# Side-chain changes in a minibinder against a DUF695 protein

A phenylalanine, the first of an adjacent pair on one helix, marked the binding site on the target, a DUF695 domain-containing protein from Eubacteriales. The binder was a 72-residue miniprotein that faced this site with a loop and two helices.

Target sequence: MSVLDRNVIDFGHEDDDKVTLCISDHIPWDSEILRAHLEVLQDKVNDYLDYIASGQIYEDFGGNGKTPNIKIIFCHKPTKEVEFFLNKIKETVINNEYTFEWIYRPV

Starting binder: NENLEDEPKLPPSPEIFDKFELWVKLSESGDPEDQKEAEKVKKELDKLMDKYIKERKEIMKKRIELYEKLRQ

In silico complex, binder last:
Amino acid sequence: MSVLDRNVIDFGHEDDDKVTLCISDHIPWDSEILRAHLEVLQDKVNDYLDYIASGQIYEDFGGNGKTPNIKIIFCHKPTKEVEFFLNKIKETVINNEYTFEWIYRPV
Amino acid sequence: NENLEDEPKLPPSPEIFDKFELWVKLSESGDPEDQKEAEKVKKELDKLMDKYIKERKEIMKKRIELYEKLRQ
Repeated sequence: MSVLDRNVIDFGHEDDDKVTLCISDHIPWDSEILRAHLEVLQDKVNDYLDYIASGQIYEDFGGNGKTPNIKIIFCHKPTKEVEFFLNKIKETVINNEYTFEWIYRPV
Repeated sequence: NENLEDEPKLPPSPEIFDKFELWVKLSESGDPEDQKEAEKVKKELDKLMDKYIKERKEIMKKRIELYEKLRQ
């Protein structure tokens, strides 16, 4: 399951203070597909935000009262320009009182 | 879903993507004049994205309030 799969939570887990929903992004940061890559990532994040707002997250993962967190796991390290874009997504998510992060995991 | 057009996306619009792509292209150029233009384009992009973020916050606030009422 990955960023290309619409209407699907790739996976999630509960921590002490958070319920984390993960996006698996395996797409290379290739300039020829950069716009399309960011569009599908945007759509996936929006799907997660809708899932959280509906309350379905607590039915599926538990953790009532814990803060929703969206975490993107990248196989390919974001560029500086992509990080600018990700920081704007983060600002939007935080303004809805959720948290947002990403990590680079090359395997 | 066709109804996704009724609310702002993250990031929101063709204009934002157009400016983002232009910014990336200018930033990769070795021409000093392109670097100056890149800074200008980035500032315009930042303003457009901030406007969209404010609009998205309002939509999501209304959604959360609706779901909270439905749960009572």

All structures were predicted, and every effect came from comparing computed interfaces rather than from measurement.

## Trial 1: K9E, L10Y and Y67I

K9E, L10Y and Y67I on the binder lowered predicted binding relative to the starting design. In the binder's loop, K9 had lacked a steady partner and L10 had rested on target N46, while Y67 in its second helix had covered target A53 and S54. The variant could not be placed reliably, so contacts did not explain the loss, and it was dropped.

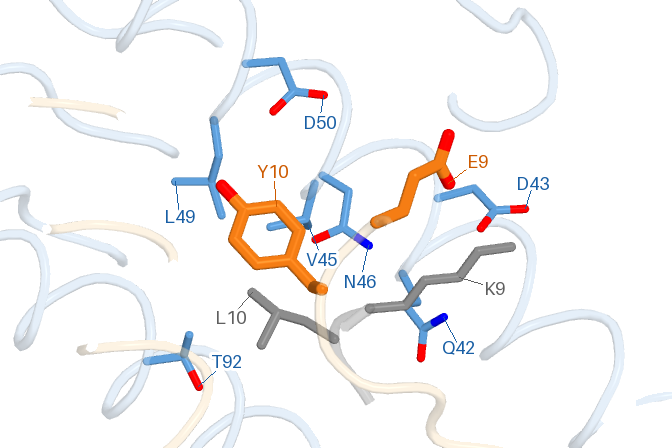
L10Y and K9E overlaid on the earlier pose near target N46 and D50, with old side chains gray, new ones orange and target residues blue. Here and below, any dashes link polar atoms that lie close in one sampled model; the description keeps to bonds found in a majority of the models.

## Trial 2: L10Y

When L10Y was modeled alone, the complex was stabilized, and the change was kept. The tyrosine only grazed target N46, but binder Y52 gained a hydrogen bond to that residue, and binder R56 settled against it and formed a salt bridge with target D50. The benefit therefore seemed indirect.

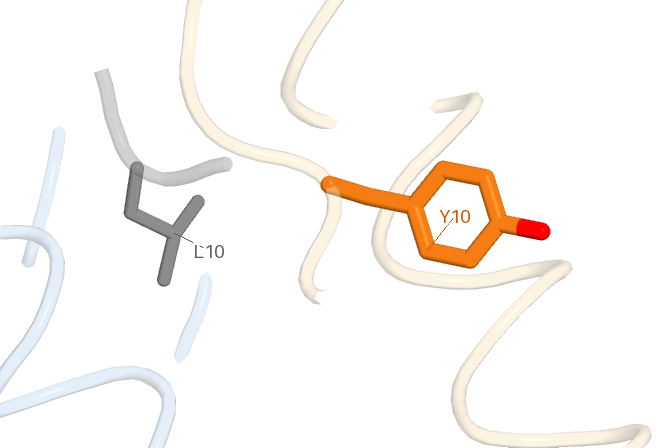
L10Y, with the old binder overlaid on the new pose.

## Trial 3: K9F

Once K9F was made, the binder was predicted to grip the target far more loosely than the best design so far. With L10Y in place, binder K9 had formed a salt bridge with target D47, despite lying near the positive target R6. Losing that pairing may have unsettled the loop, although the variant gave no dependable pose to confirm it. Lysine stayed.

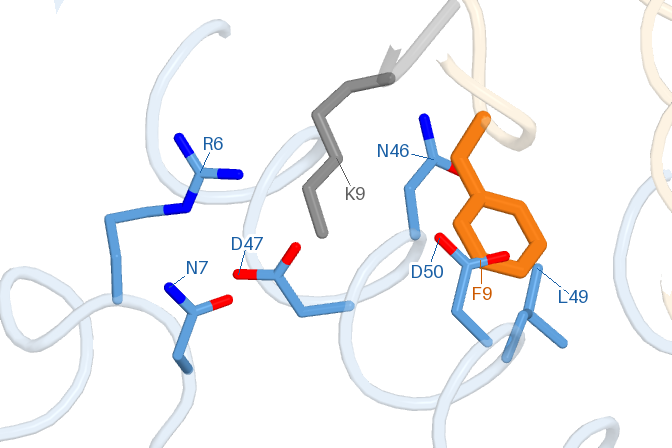
K9F overlaid on the earlier pose, near target R6, D47 and D50.

## Trial 4: F20W, E21Q and Y67V

F20W, E21Q and Y67V sharply reduced predicted binding and were discarded. In the binder's first helix, F20 had nestled among target L34, L38, E81, V82 and F85, and E21 had paired with target R35. Binder Y67 had touched target S54. No reliable complex emerged, and no single change could be blamed.

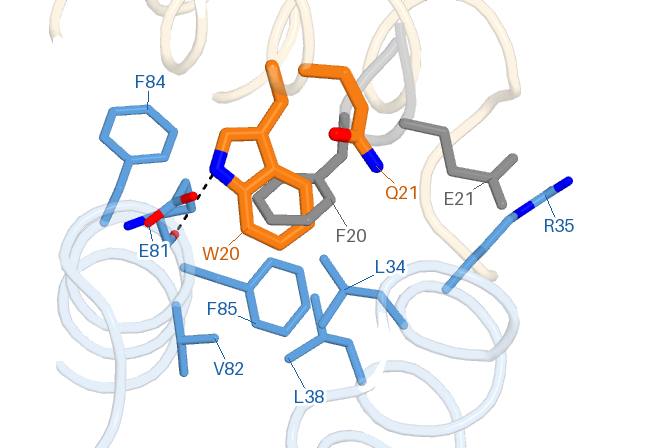
F20W and E21Q beside target L34, R35, L38 and F85.

## Trial 5: K57P

Modeling K57P destabilized the complex, so lysine was retained. Binder K57 had lain against target N95, whereas proline only brushed target N95 and N96, and contacts with target Q42 and N46 were lost elsewhere. Proline lacks a backbone amide hydrogen and probably disturbed the second helix.

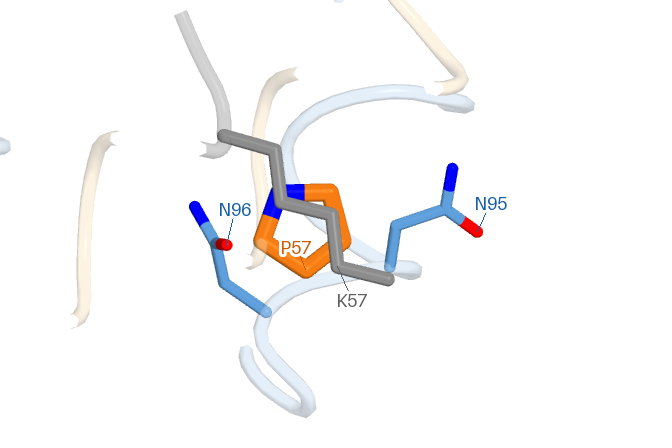
K57P beside target N95 and N96.

## Trial 6: W23I

With W23I, the binder was expected to hold the target more loosely, and the change was rejected. The first-helix tryptophan had spanned target E81 and F84, but isoleucine scarcely reached F84. Despite new contacts elsewhere, some with target F85 and K88 also disappeared. A broad ring appeared to cover this patch better than a short branched chain.

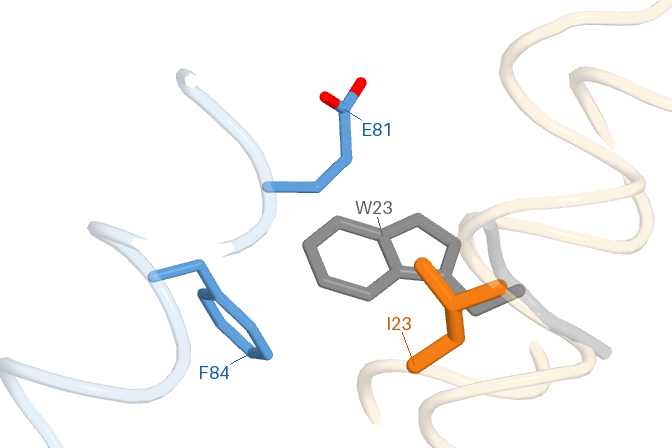
W23I beside target E81 and F84.

## Trial 7: M49F

M49F on the binder raised predicted binding and was carried forward with L10Y. Methionine in the second helix had contacted target F85 and K88; phenylalanine kept both and added F84. Binder R71 also gained a hydrogen bond to the backbone of target S54. Fuller aromatic packing plausibly outweighed the losses, which included the salt bridge from binder D50 to target K88.

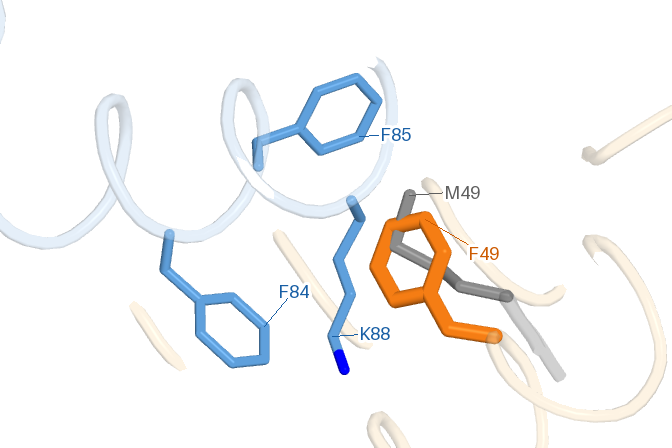
M49F beside target F84, F85 and K88.

## Trial 8: K9F

When K9F was modeled on this newer design, the complex was essentially unaffected, and the change was not adopted. Binder K9 now only skimmed target D47 and D50, while phenylalanine lay against target L49 and D50. Unlike in trial 3, there was no salt bridge to lose, which may explain the tolerance.

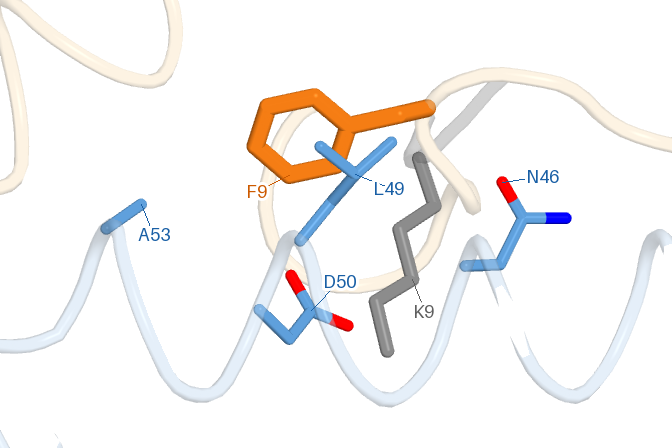
K9F near target L49 and D50, with the old binder overlaid on the new pose.

## Trial 9: I16L, E21Q and I64H

Once I16L, E21Q and I64H were made, the predicted grip was far looser, and none was kept. Binder L16 made only glancing contact with target F85. Binder Q21 stayed against target R35 without the salt bridge, and H64 retained only target A53 among the isoleucine's faint contacts. The hydrogen bond from binder R71 to target S54 also vanished, but the individual contributions could not be separated.

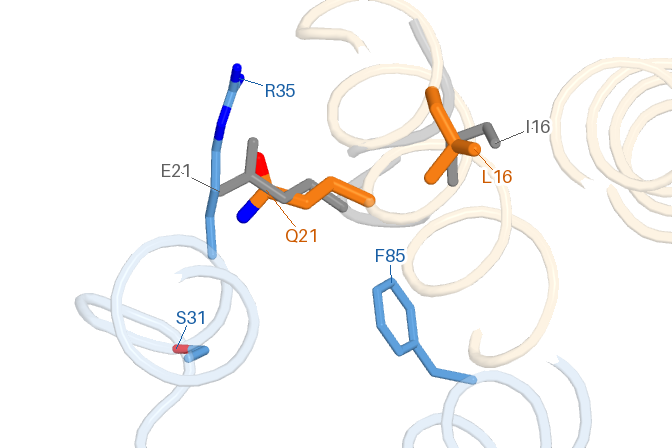
E21Q and I16L beside target S31, R35 and F85.

## Trial 10: R71L

R71L, near the binder's C-terminus, weakened predicted binding and was set aside. Arginine had donated a hydrogen bond to the backbone of target S54. Leucine could only rest against that residue, apparently a poorer exchange in this design.

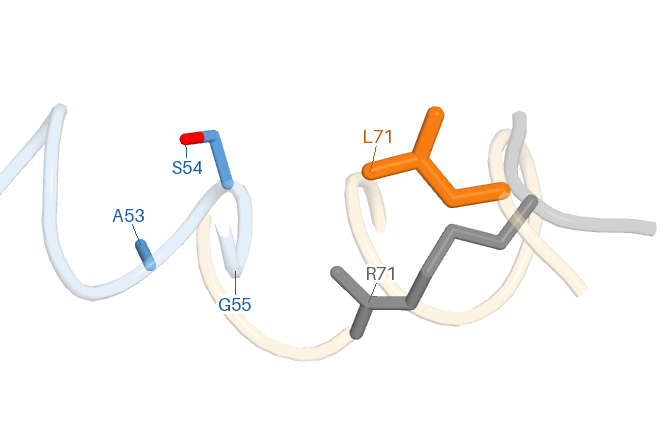
R71L beside target A53, S54 and G55.

## Trial 11: F20W, V24K and L45V

Modeled together, F20W, V24K and L45V left the complex about as stable and were not retained. Binder W20 kept the phenylalanine's partners, added target F84 and hydrogen-bonded to the backbone of target E81. Binder K24 still met target L34 and E81, and V45 still met target F84. However, binder D46 and F49 lost their contact with F84, so gains and losses may have canceled.

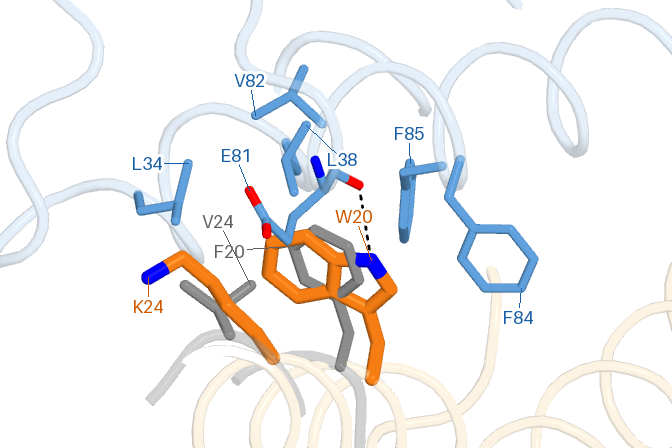
F20W and V24K beside target L34, E81, F84 and F85.

## Trial 12: E21V

With E21V, the binder was predicted to grip about as tightly as the best design so far, which remained unchanged. Valine gave up the salt bridge to target R35 but lay against both R35 and L34. Nonpolar packing seemed able to replace the charge pair here.

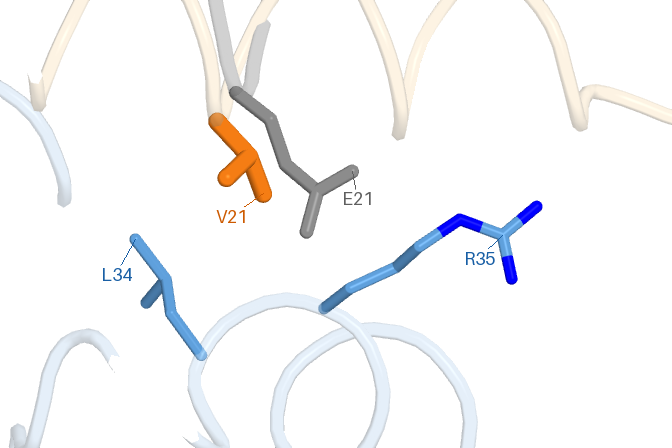
E21V beside target L34 and R35.

## Trial 13: W23D

W23D on the binder reduced predicted binding and was dropped. Aspartate lost target F84 and hardly touched target E81, whose negative charge it shared. As with isoleucine, removal of the large ring was the likely cause.

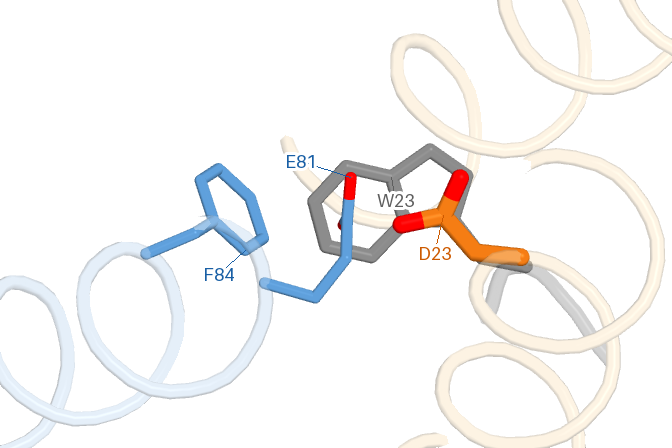
W23D beside target E81 and F84.

## Trial 14: R56H, M60Q and R71E

When R56H, M60Q and R71E were modeled, the complex was greatly stabilized, and all three second-helix changes were kept. Binder H56 preserved the arginine's hydrogen bond to target N46 and its contact with target T92. Binder Q60, like methionine, lay on target L49, but also hydrogen-bonded to its backbone and reached target N96. Binder E71 lost the bond to target S54, while binder Y10 gained packing and a hydrogen bond to the backbone of target D50. Glutamine's amide offered a plausible explanation, but no change was tested alone.

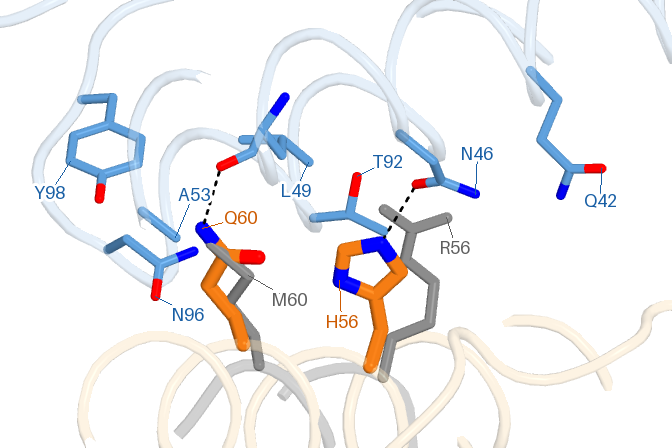
M60Q and R56H beside target N46, L49, T92 and N96.

## Trial 15: D46M

Once D46M was made, the expected grip became far weaker, so aspartate stayed. In the second helix, binder D46 had leaned on target F84 and formed a salt bridge with target K88. The variant adopted a different pose, with methionine against target I33 and A36, suggesting that aspartate had helped to position the binder.

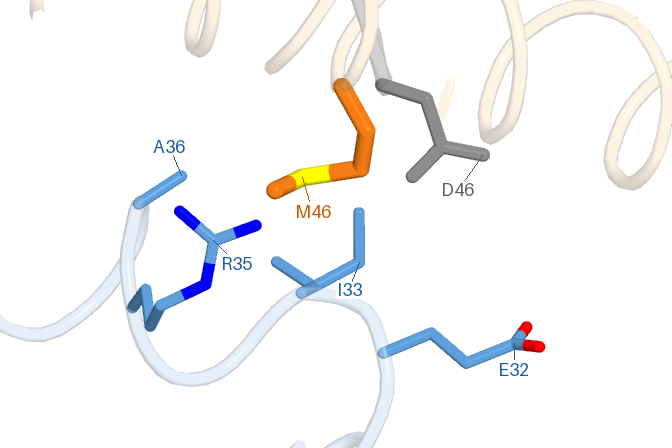
D46M near target I33 and A36, with the old binder overlaid on the new pose.

## Trial 16: Y67M

Y67M cut predicted binding steeply and was rejected. Methionine still covered target A53 and S54 but lost the tyrosine's packing and hydrogen bond with target D50. The bond from binder Q60 to the backbone of target L49 also disappeared. The ring and its hydroxyl probably helped to seat this end of the helix.

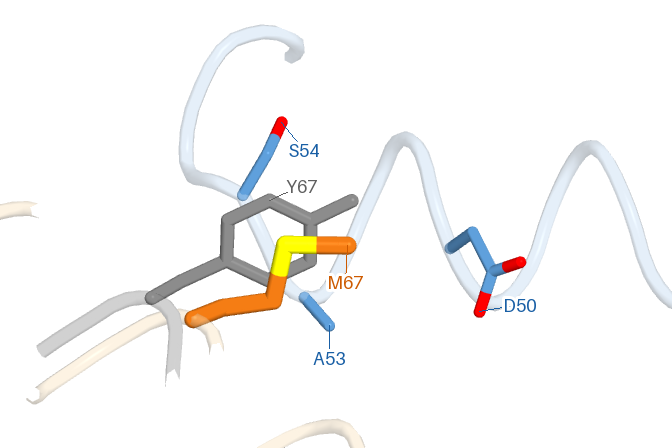
Y67M beside target D50, A53 and S54.

## Trial 17: W23Y, Y52R and K57P

Modeling W23Y, Y52R and K57P strongly destabilized the complex, and the set was discarded. Binder W23 had covered target E81 and F84, binder Y52 had hydrogen-bonded to target Q42 and touched T92, and binder K57 had met target N95. The new pose was too uncertain to interpret. Proline had been unfavorable alone, but its share here was unknown.

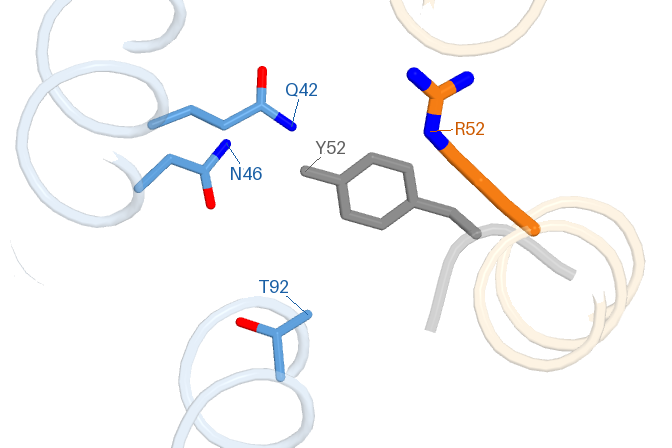
Y52R overlaid on the earlier pose, near target Q42, N46 and T92.

## The final design: L10Y, M49F, R56H, M60Q and R71E

The best design overall came from trial 14. It had a confidently modeled interface and was predicted to bind far better than the start.

Final binder: NENLEDEPKYPPSPEIFDKFELWVKLSESGDPEDQKEAEKVKKELDKLFDKYIKEHKEIQKKRIELYEKLEQ

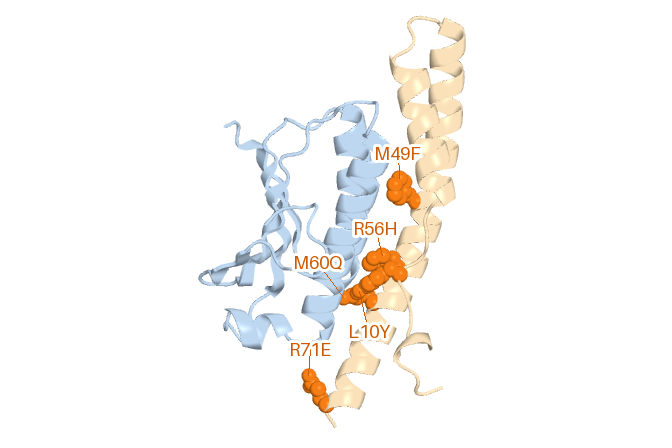
The final complex, with the target pale blue, the binder pale orange and side chains that differ from the start as orange spheres.

The predictions favored large hydrophobic side chains over target L34, L38, F84 and F85, supplied chiefly by binder F17, F20, W23 and F49. Acidic residues bordered this core: binder D46 paired with target K88, and binder D18 and E21 with target R35, although valine served about as well at position 21.

Farther along, the favored design used side chains that both packed and hydrogen-bonded: binder Y52 to target Q42, H56 to target N46, Q60 to the backbone of target L49, and Y10 and Y67 to target D50. On the binder, the predictions disfavored smaller nonaromatic residues at 23, methionine at 46 or 67, proline at 57 and leucine in place of R71. Phenylalanine at 9 was tolerated only in the design where it displaced no salt bridge.